# Designing an antibody Fv against an XRE family regulator

The target was an XRE family transcriptional regulator from Pseudomonadota.

Target sequence: MKLHVFTGGEARALRKKRGLVQADFWEPFGATQSAGSRYESQMDIPEPIQILMNIAFGSEQQASAIVASLRTLGQPKTKRMPQTSQEDGPAAVSDLP

Starting Fv, with heavy (H:) and light (L:) chains each numbered sequentially: VH: EVQLQESGPSLVKPSQTLSLTCSVTGDSIKKDFWSWIRKFPGNKLEYMGYIFPDGETRYHPSLKSRISITRDTSKNQYYLQLNSVTTEDTATYYCARGQLDYWGQGTSVTVSS VL: DIVLTQSPATLSVTPGDSVSLSCRASQSVDDDVHWYQQKSHESPRLLIKYASELLSGIPSRFSGSGSGTDFTLSINSVETEDFGMYFCQQLWSTPLTFGGGTKLEIK

Predicted complex (target, then binder):
């Protein structure tokens, strides 16, 4: 999956466009104001926050793809929907994207 | 063109609740954050708080125990409720878009017996 | 809370004068300062965003500068419509706070 890499400058511009203080912008990404201040000026934005920013600011299609990829980690390994009632589990359960 | 208009009582008695409405036209309130500001006699401004698109709020710490900001996105309105008012709450109350680029005309509220 | 101290409290000038209004923050707020004008019986009007960004529709005689703790609003050749109150506001941290204002009045 190919992510856009947000720079500190891009993040600062996104925050200012919305008129938000640093604490309010960075909190949904799990960062404090002080961490956000460092991301905006001197530190690279960590990859977990990059993923969240791609969900927040990317297209619906990209956001859905990222979420679907992550949710495969929470699904049973190799789940198949039976064509008929077979030994491999509940018939109503399907793979999730 | 975004327009904001405050409405509510101009006179409230001490210990009562002040309730104000901000009606917004020309923009959808669910896509931005929205603020209440007041101006005391003597030209002192206080940023009272704001409400986010997801309904979360931020309040001035001195008001946190008695302020509530809510909204009704179907009416494109948001509201200020300030409980247990005193004469110290006498002010002109403004609603404004979160960037403070659009303000209502202001409504004068007097708290008096 | 971040305290913004505006000076002078009152500035008396003749139209045509150039003036500077000061706003000092009690701690660094980077460039997260806005400037507002409020004339008698009007709502505040946003003039400058983020220390130096002039809003569309605001006359070019207005400008802003500063970073950290010291901020200046400048008016080059004051016009009669410019008299009124001027407020700075910080957007660095909550609670969001305003300065006490500078009254620009005709001499």
């Amino acid at each position: 999956m190919k992510l856009h890499v947000f720079t500190g400058g891009e993040a600062r511009a996104l925050r200012k466009k919305r008129g938000l203080v640093q604490a309010d912008f960075w909190e949904p990404f799990g960062a404090t104001q002080s961490a956000g201040s460092r991301y905006e000026s001197q530190m690279d934005i960590p990859e977990p926050i990059q993923i969240l920013m791609n969900i927040a600011f990317g297209s619906e299609q990209q956001a859905s793809a990222i979420v679907a990829s992550l949710r495969t980690l929470g699904q049973p390994k190799t789940k198949r929907m039976p064509q008929t009632s077979q030994e491999d589990g509940p018939a109503a359960v399907s793979d999730l994207p | 063109e975004v327009q904001l208009q405050e409405s509510g009582p101009s006179l409230v008695k001490p210990s009562q609740t002040l309730s104000l409405t901000c009606s917004v036209t020309g923009d959808s309130i669910k896509k931005d954050f929205w603020s209440w500001i007041r101006k005391f006699p003597g030209n002192k401004l206080e940023y009272m708080g704001y409400i986010f698109p997801d309904g979360e709020t931020r309040y001035h710490p001195s008001l946190k125990s008695r302020i509530s900001i809510t909204r009704d996105t179907s009416k494109n309105q948001y509201y200020l409720q300030l409980n247990s008012v005193t004469t110290e709450d006498t002010a002109t109350y403004y609603c404004a878009r979160g960037q403070l680029d659009y303000w209502g005309q202001g409504t004068s509220v007097t708290v008096s017996s | 809370d971040i305290v913004l101290t505006q000076s002078p409290a009152t500035l008396s000038v003749t139209p045509g004068d150039s003036v500077s209004l000061s706003c000092r923050a009690s701690q660094s707020v980077d460039d997260d300062v806005h400037w507002y004008q409020q004339k008698s019986h009007e709502s505040p009007r946003l003039l400058i965003k983020y220390a130096s960004e002039l809003l569309s529709g605001i006359p070019s005689r207005f400008s802003g500068s500063g970073s950290g703790t010291d901020f200046t609003l400048s008016i080059n050749s004051v016009e009669t419509e410019d008299f009124g109150m001027y407020f700075c506001q910080q957007l660095w941290s909550t609670p969001l706070t305003f300065g006490g204002g500078t009254k620009l009045e005709i001499k």

Every structure and binding effect described here was computed, not measured.

## The contacts around V21, G19 and D24

The first trial, L:L96F, came out far behind the starting design in the prediction. This CDR-L3 leucine had rested against the target's V21, and the variant could not be placed with confidence. The ring may have been too bulky.

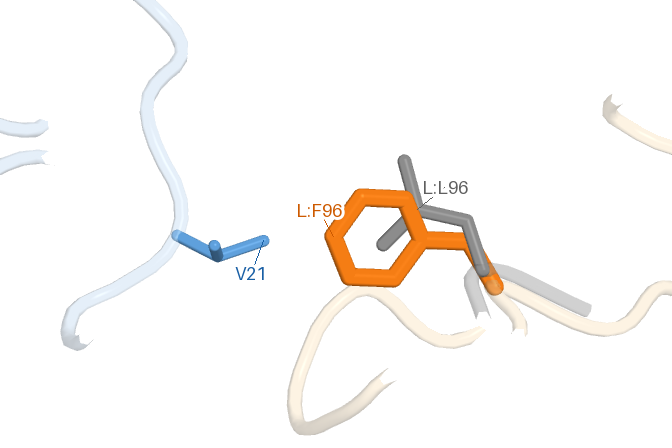
L:L96F near V21, overlaid on the earlier pose, with the old side chain gray, the new one orange and target residues blue. In every panel, a dashed line is a polar contact in that particular model; the discussion ignores those that don't recur across predictions.

Combining H:F33W, L:D31E, L:D32K and L:Y50N was expected to reduce affinity sharply. Originally, H:F33 covered the target's G19 and L20, L:D31 paired with R12 and K16, L:D32 paired with R15, and L:Y50 held K16. No reliable binding arrangement emerged. A lysine facing R15 plausibly caused repulsion, but no change could be blamed individually.

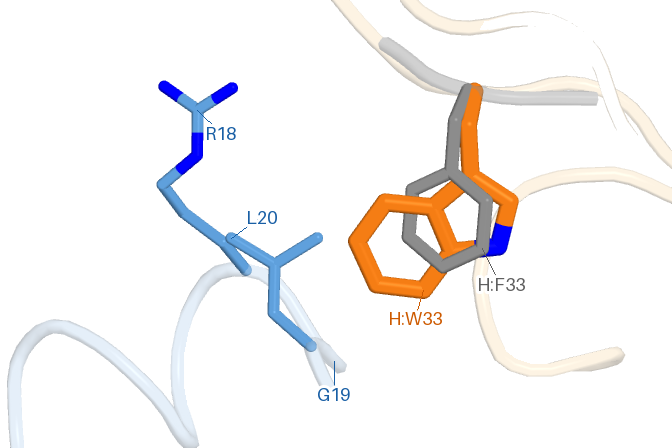
H:F33W with R18, G19 and L20, overlaid on the earlier pose.

H:Y50F also fell far behind in the prediction. The CDR-H2 tyrosine had lain against the target's D24 and hydrogen-bonded to it, whereas phenylalanine left the complex uncertain. Since only a hydroxyl was removed, that bond was probably important.

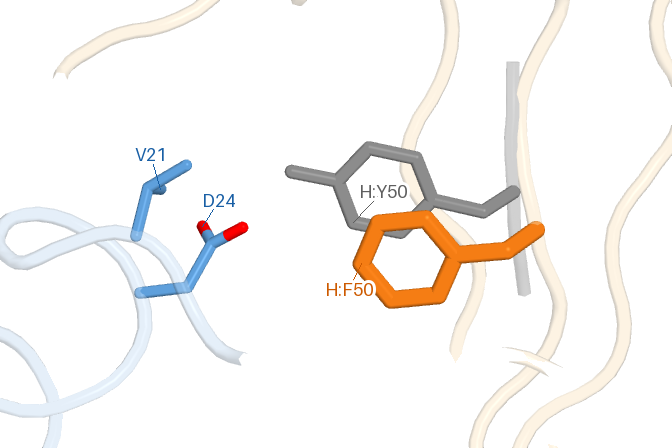
H:Y50F beside V21 and D24.

## The charged contacts of CDR-L1 and CDR-H2

L:D31E left predicted affinity about the same and was not kept. Aspartate had formed salt bridges with the target's R12 and K16. The longer glutamate gave up R12 but both paired with and leaned on K16, apparently an even trade.

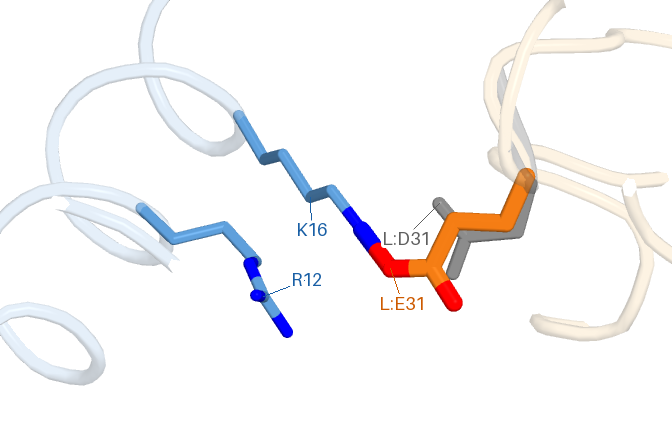
L:D31E with R12 and K16.

A large drop in affinity was expected from H:R58L. The CDR-H2 arginine had formed salt bridges with the target's D24 and E27. Leucine offers no charge to these acids, which may be why the variant found no dependable placement.

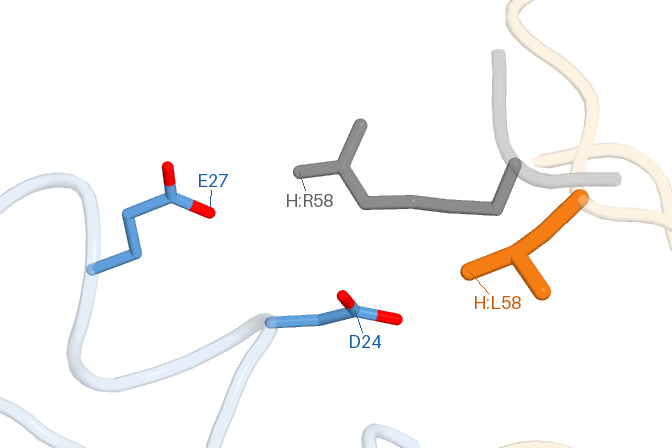
H:R58L near D24 and E27.

## The L20 to E27 stretch

Together, H:I29V, H:F52L, L:L91V and L:L96Q came out ahead in the prediction, and all were carried into the current lead. Neither residue at H:29 touched the target steadily. H:F52 had pressed against L20 and D24, which leucine only grazed. L:L91 had brushed G19 and V21, and valine brushed just V21. Glutamine at L:96 preserved the packing on V21. These contacts did not explain the gain, and no change was isolated.

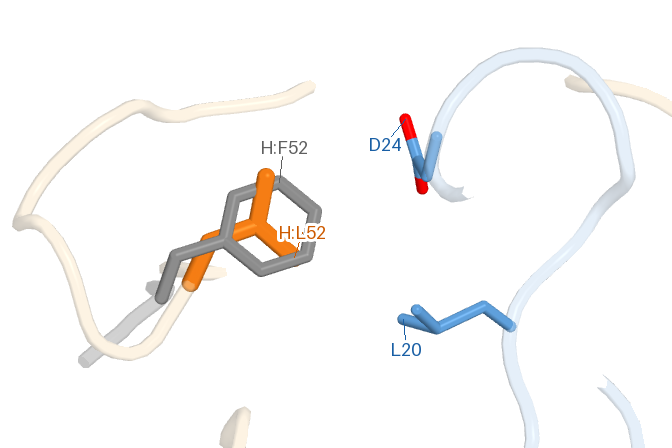
H:F52L beside L20 and D24.

L:T94R was expected to enhance affinity and joined the current lead. The CDR-L3 threonine had scarcely reached the target's V21, but arginine formed salt bridges with D24 and E27. Although H:R58 lost its own bridge to E27, a second positive charge seemed to suit this acidic patch.

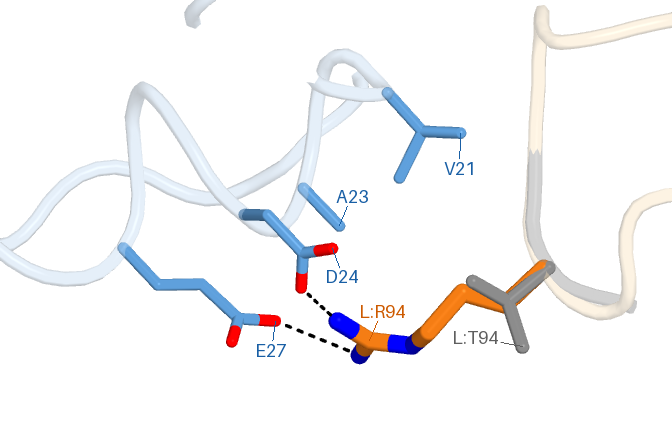
L:T94R with V21, A23, D24 and E27.

With H:F33N, the design slipped behind the current lead in the prediction. The CDR-H1 phenylalanine had covered the target's G19 and L20, while asparagine only skimmed L20. Glycine leaves the backbone exposed to a flat ring, a fit that a small polar side chain probably could not reproduce.

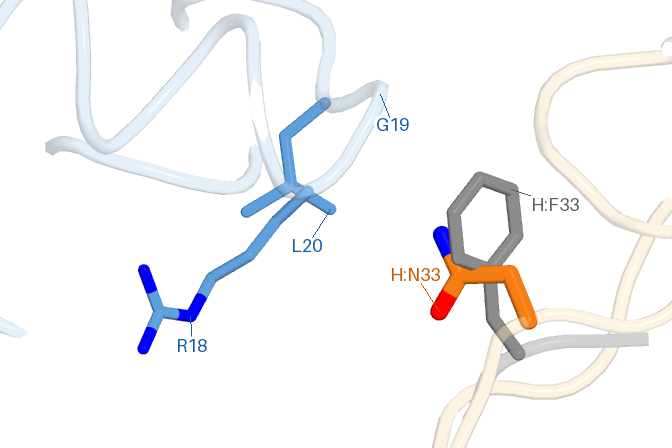
H:F33N near R18, G19 and L20.

## The Q22 and K16 contacts

The prediction put L:W92L ahead, and it was added to the current lead. The CDR-L3 tryptophan had packed against the target's Q22, with its backbone hydrogen-bonded to Q33. Leucine still packed against Q22 and now bonded to it backbone to backbone, while neighboring L:S93 picked up a hydrogen bond to Q33. The smaller side chain may have let the loop settle better.

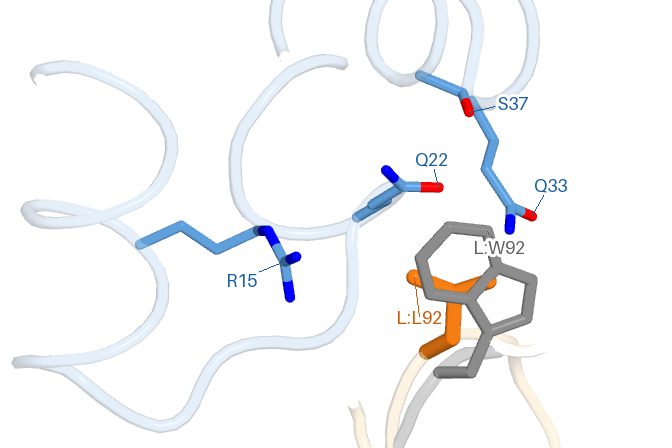
L:W92L among R15, Q22, Q33 and S37.

L:Y50L was expected to reduce affinity. The CDR-L2 tyrosine had both lain along the target's K16 and hydrogen-bonded to its backbone. Leucine kept the packing but not the bond, and L:D31 lost its salt bridge to R12. Nonpolar contact alone appeared insufficient here.

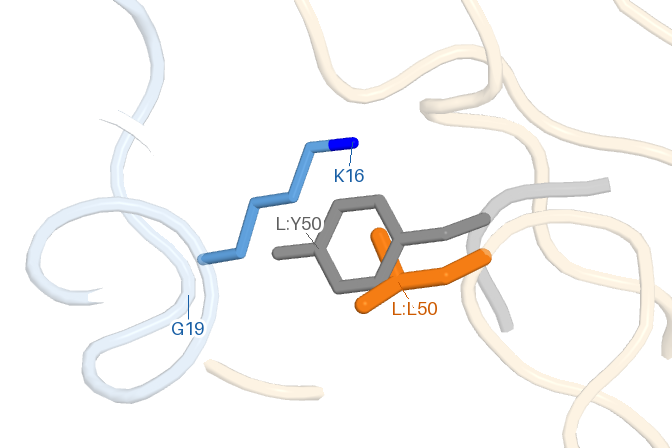
L:Y50L beside K16 and G19.

L:L92F came out behind in the prediction. Phenylalanine retained leucine's packing and backbone bond with the target's Q22, but the bond from L:S93 to Q33 disappeared. It had been absent with tryptophan too, suggesting that an aromatic ring here kept the serine from its partner.

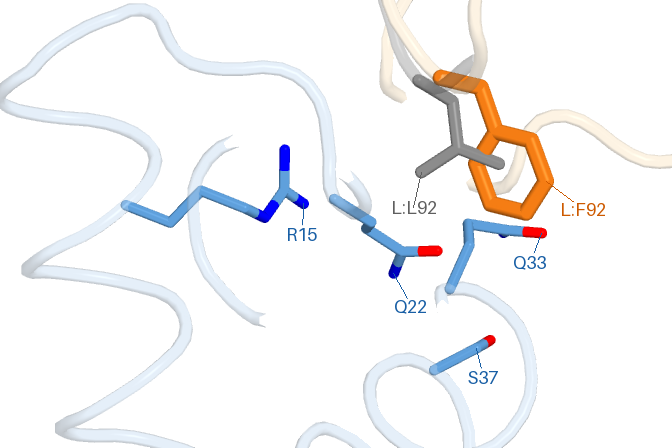
L:L92F among R15, Q22, Q33 and S37.

## The acidic patch and the K16 to G19 stretch

H:R58S was expected to reduce affinity greatly. A hydrogen bond replaced the salt bridge to the target's D24, and L:S93 lost its bond to Q33. With both leucine and serine faring poorly, this position seemed to need arginine's charge or reach, even with L:R94 present.

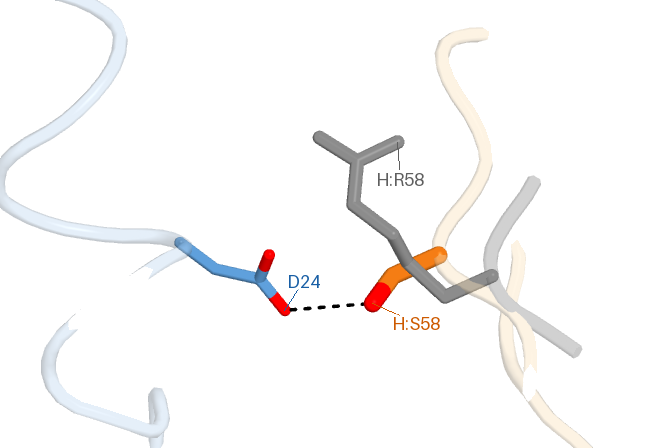
H:R58S next to D24.

The combination of H:Y50F, H:L52I, L:L92I and L:R94E landed far behind in the prediction. In the current lead, H:Y50 bonded to the target's D24, H:L52 grazed L20 and D24, L:L92 held Q22, and L:R94 lay on V21 while pairing with D24 and E27. The variant's placement was too uncertain to assign contacts. H:Y50F had already done badly alone, and glutamate at L:94 would likely repel the acids, so the trial said little about either isoleucine.

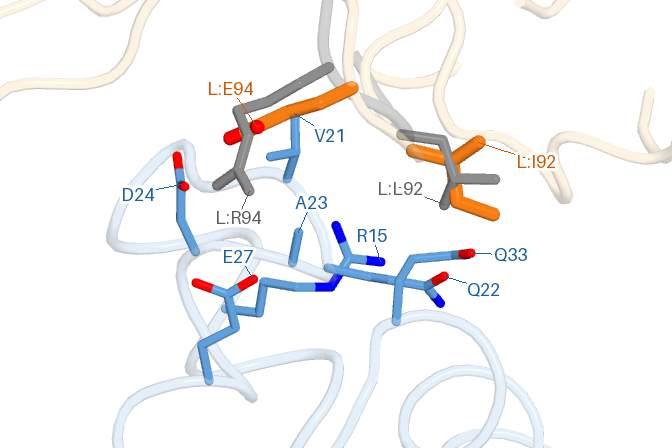
L:L92I and L:R94E with R15, V21, Q22, A23, D24, E27 and Q33.

Making H:L52R, H:Q99E, L:D30L and L:Q96I at once was expected to reduce affinity substantially. H:R52 gained a salt bridge to the target's D24, but H:R58 switched from D24 to E27. In CDR-H3, H:Q99 had bonded to the K17 backbone and packed against R18 and G19. Glutamate, which lacks the amide's hydrogen-bond donor, kept only G19. L:L30 merely rested on R12 where aspartate had formed a salt bridge, and L:I96 stayed against V21. Elsewhere, H:F33 traded G19 for D24, and L:S93 released Q33. The lost polar contacts may have outweighed the new ones, though no single cause could be separated.

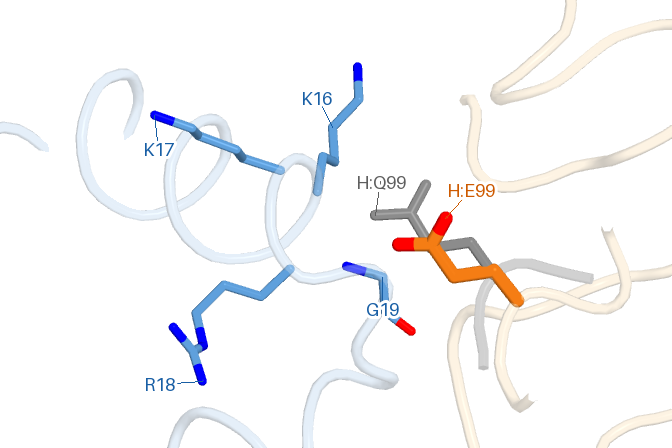
H:Q99E with K16, K17, R18 and G19.

L:Y50A trailed the current lead in the prediction. Alanine hardly reached the target's K16 and lacked tyrosine's bond to its backbone, while H:Q99 lost its packing on G19. As with leucine, the missing hydrogen bond was a likely contributor.

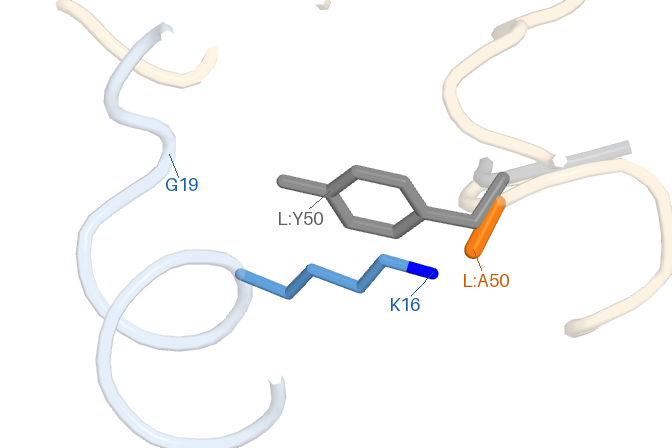
L:Y50A beside K16 and G19.

## What the target wants from a binder

The best design carried H:I29V, H:F52L, L:L91V, L:W92L, L:T94R and L:L96Q. It came out far ahead of the start in the prediction, with a confidently modelled interface.

Its sequence: VH: EVQLQESGPSLVKPSQTLSLTCSVTGDSVKKDFWSWIRKFPGNKLEYMGYILPDGETRYHPSLKSRISITRDTSKNQYYLQLNSVTTEDTATYYCARGQLDYWGQGTSVTVSS VL: DIVLTQSPATLSVTPGDSVSLSCRASQSVDDDVHWYQQKSHESPRLLIKYASELLSGIPSRFSGSGSGTDFTLSINSVETEDFGMYFCQQVLSRPQTFGGGTKLEIK

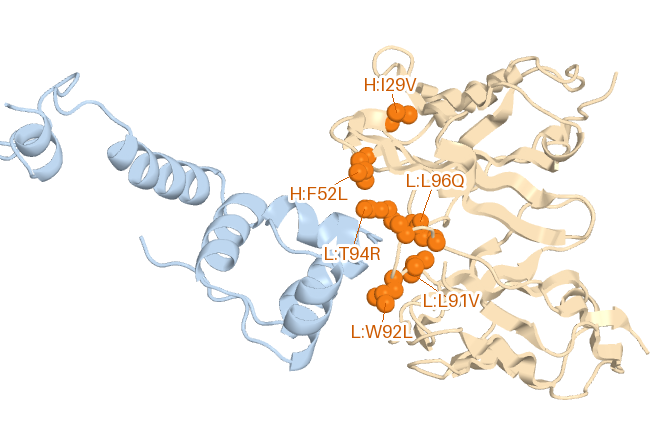
The final complex, with the target pale blue, the binder pale orange and side chains that differ from the start as orange spheres.

The predictions favor complementary charge on both of the target's charged patches. D24 and E27 suit arginines at H:58 and L:94, supported by the hydroxyl of H:Y50. R12, R15 and K16 pair with aspartates at L:30, L:31 and L:32, although glutamate was tolerated at L:31 and the other two were never changed alone.

Between those patches, the predictions favor the ring of H:F33 over G19 and L20, and a tyrosine at L:50 that both packs on K16 and bonds to its backbone. The modelled interface also has H:Q99 bonding to the K17 backbone and L:Q96 resting on V21. Against Q22, leucine is preferred at L:92, with L:S93 reaching Q33.

The predictions argue against aromatic rings at L:92, phenylalanine at L:96, a small polar residue at H:33, and removing either position-50 hydroxyl or the charge at H:58. Placing like charges opposite either patch also looks unfavorable, though that was tried only alongside other changes.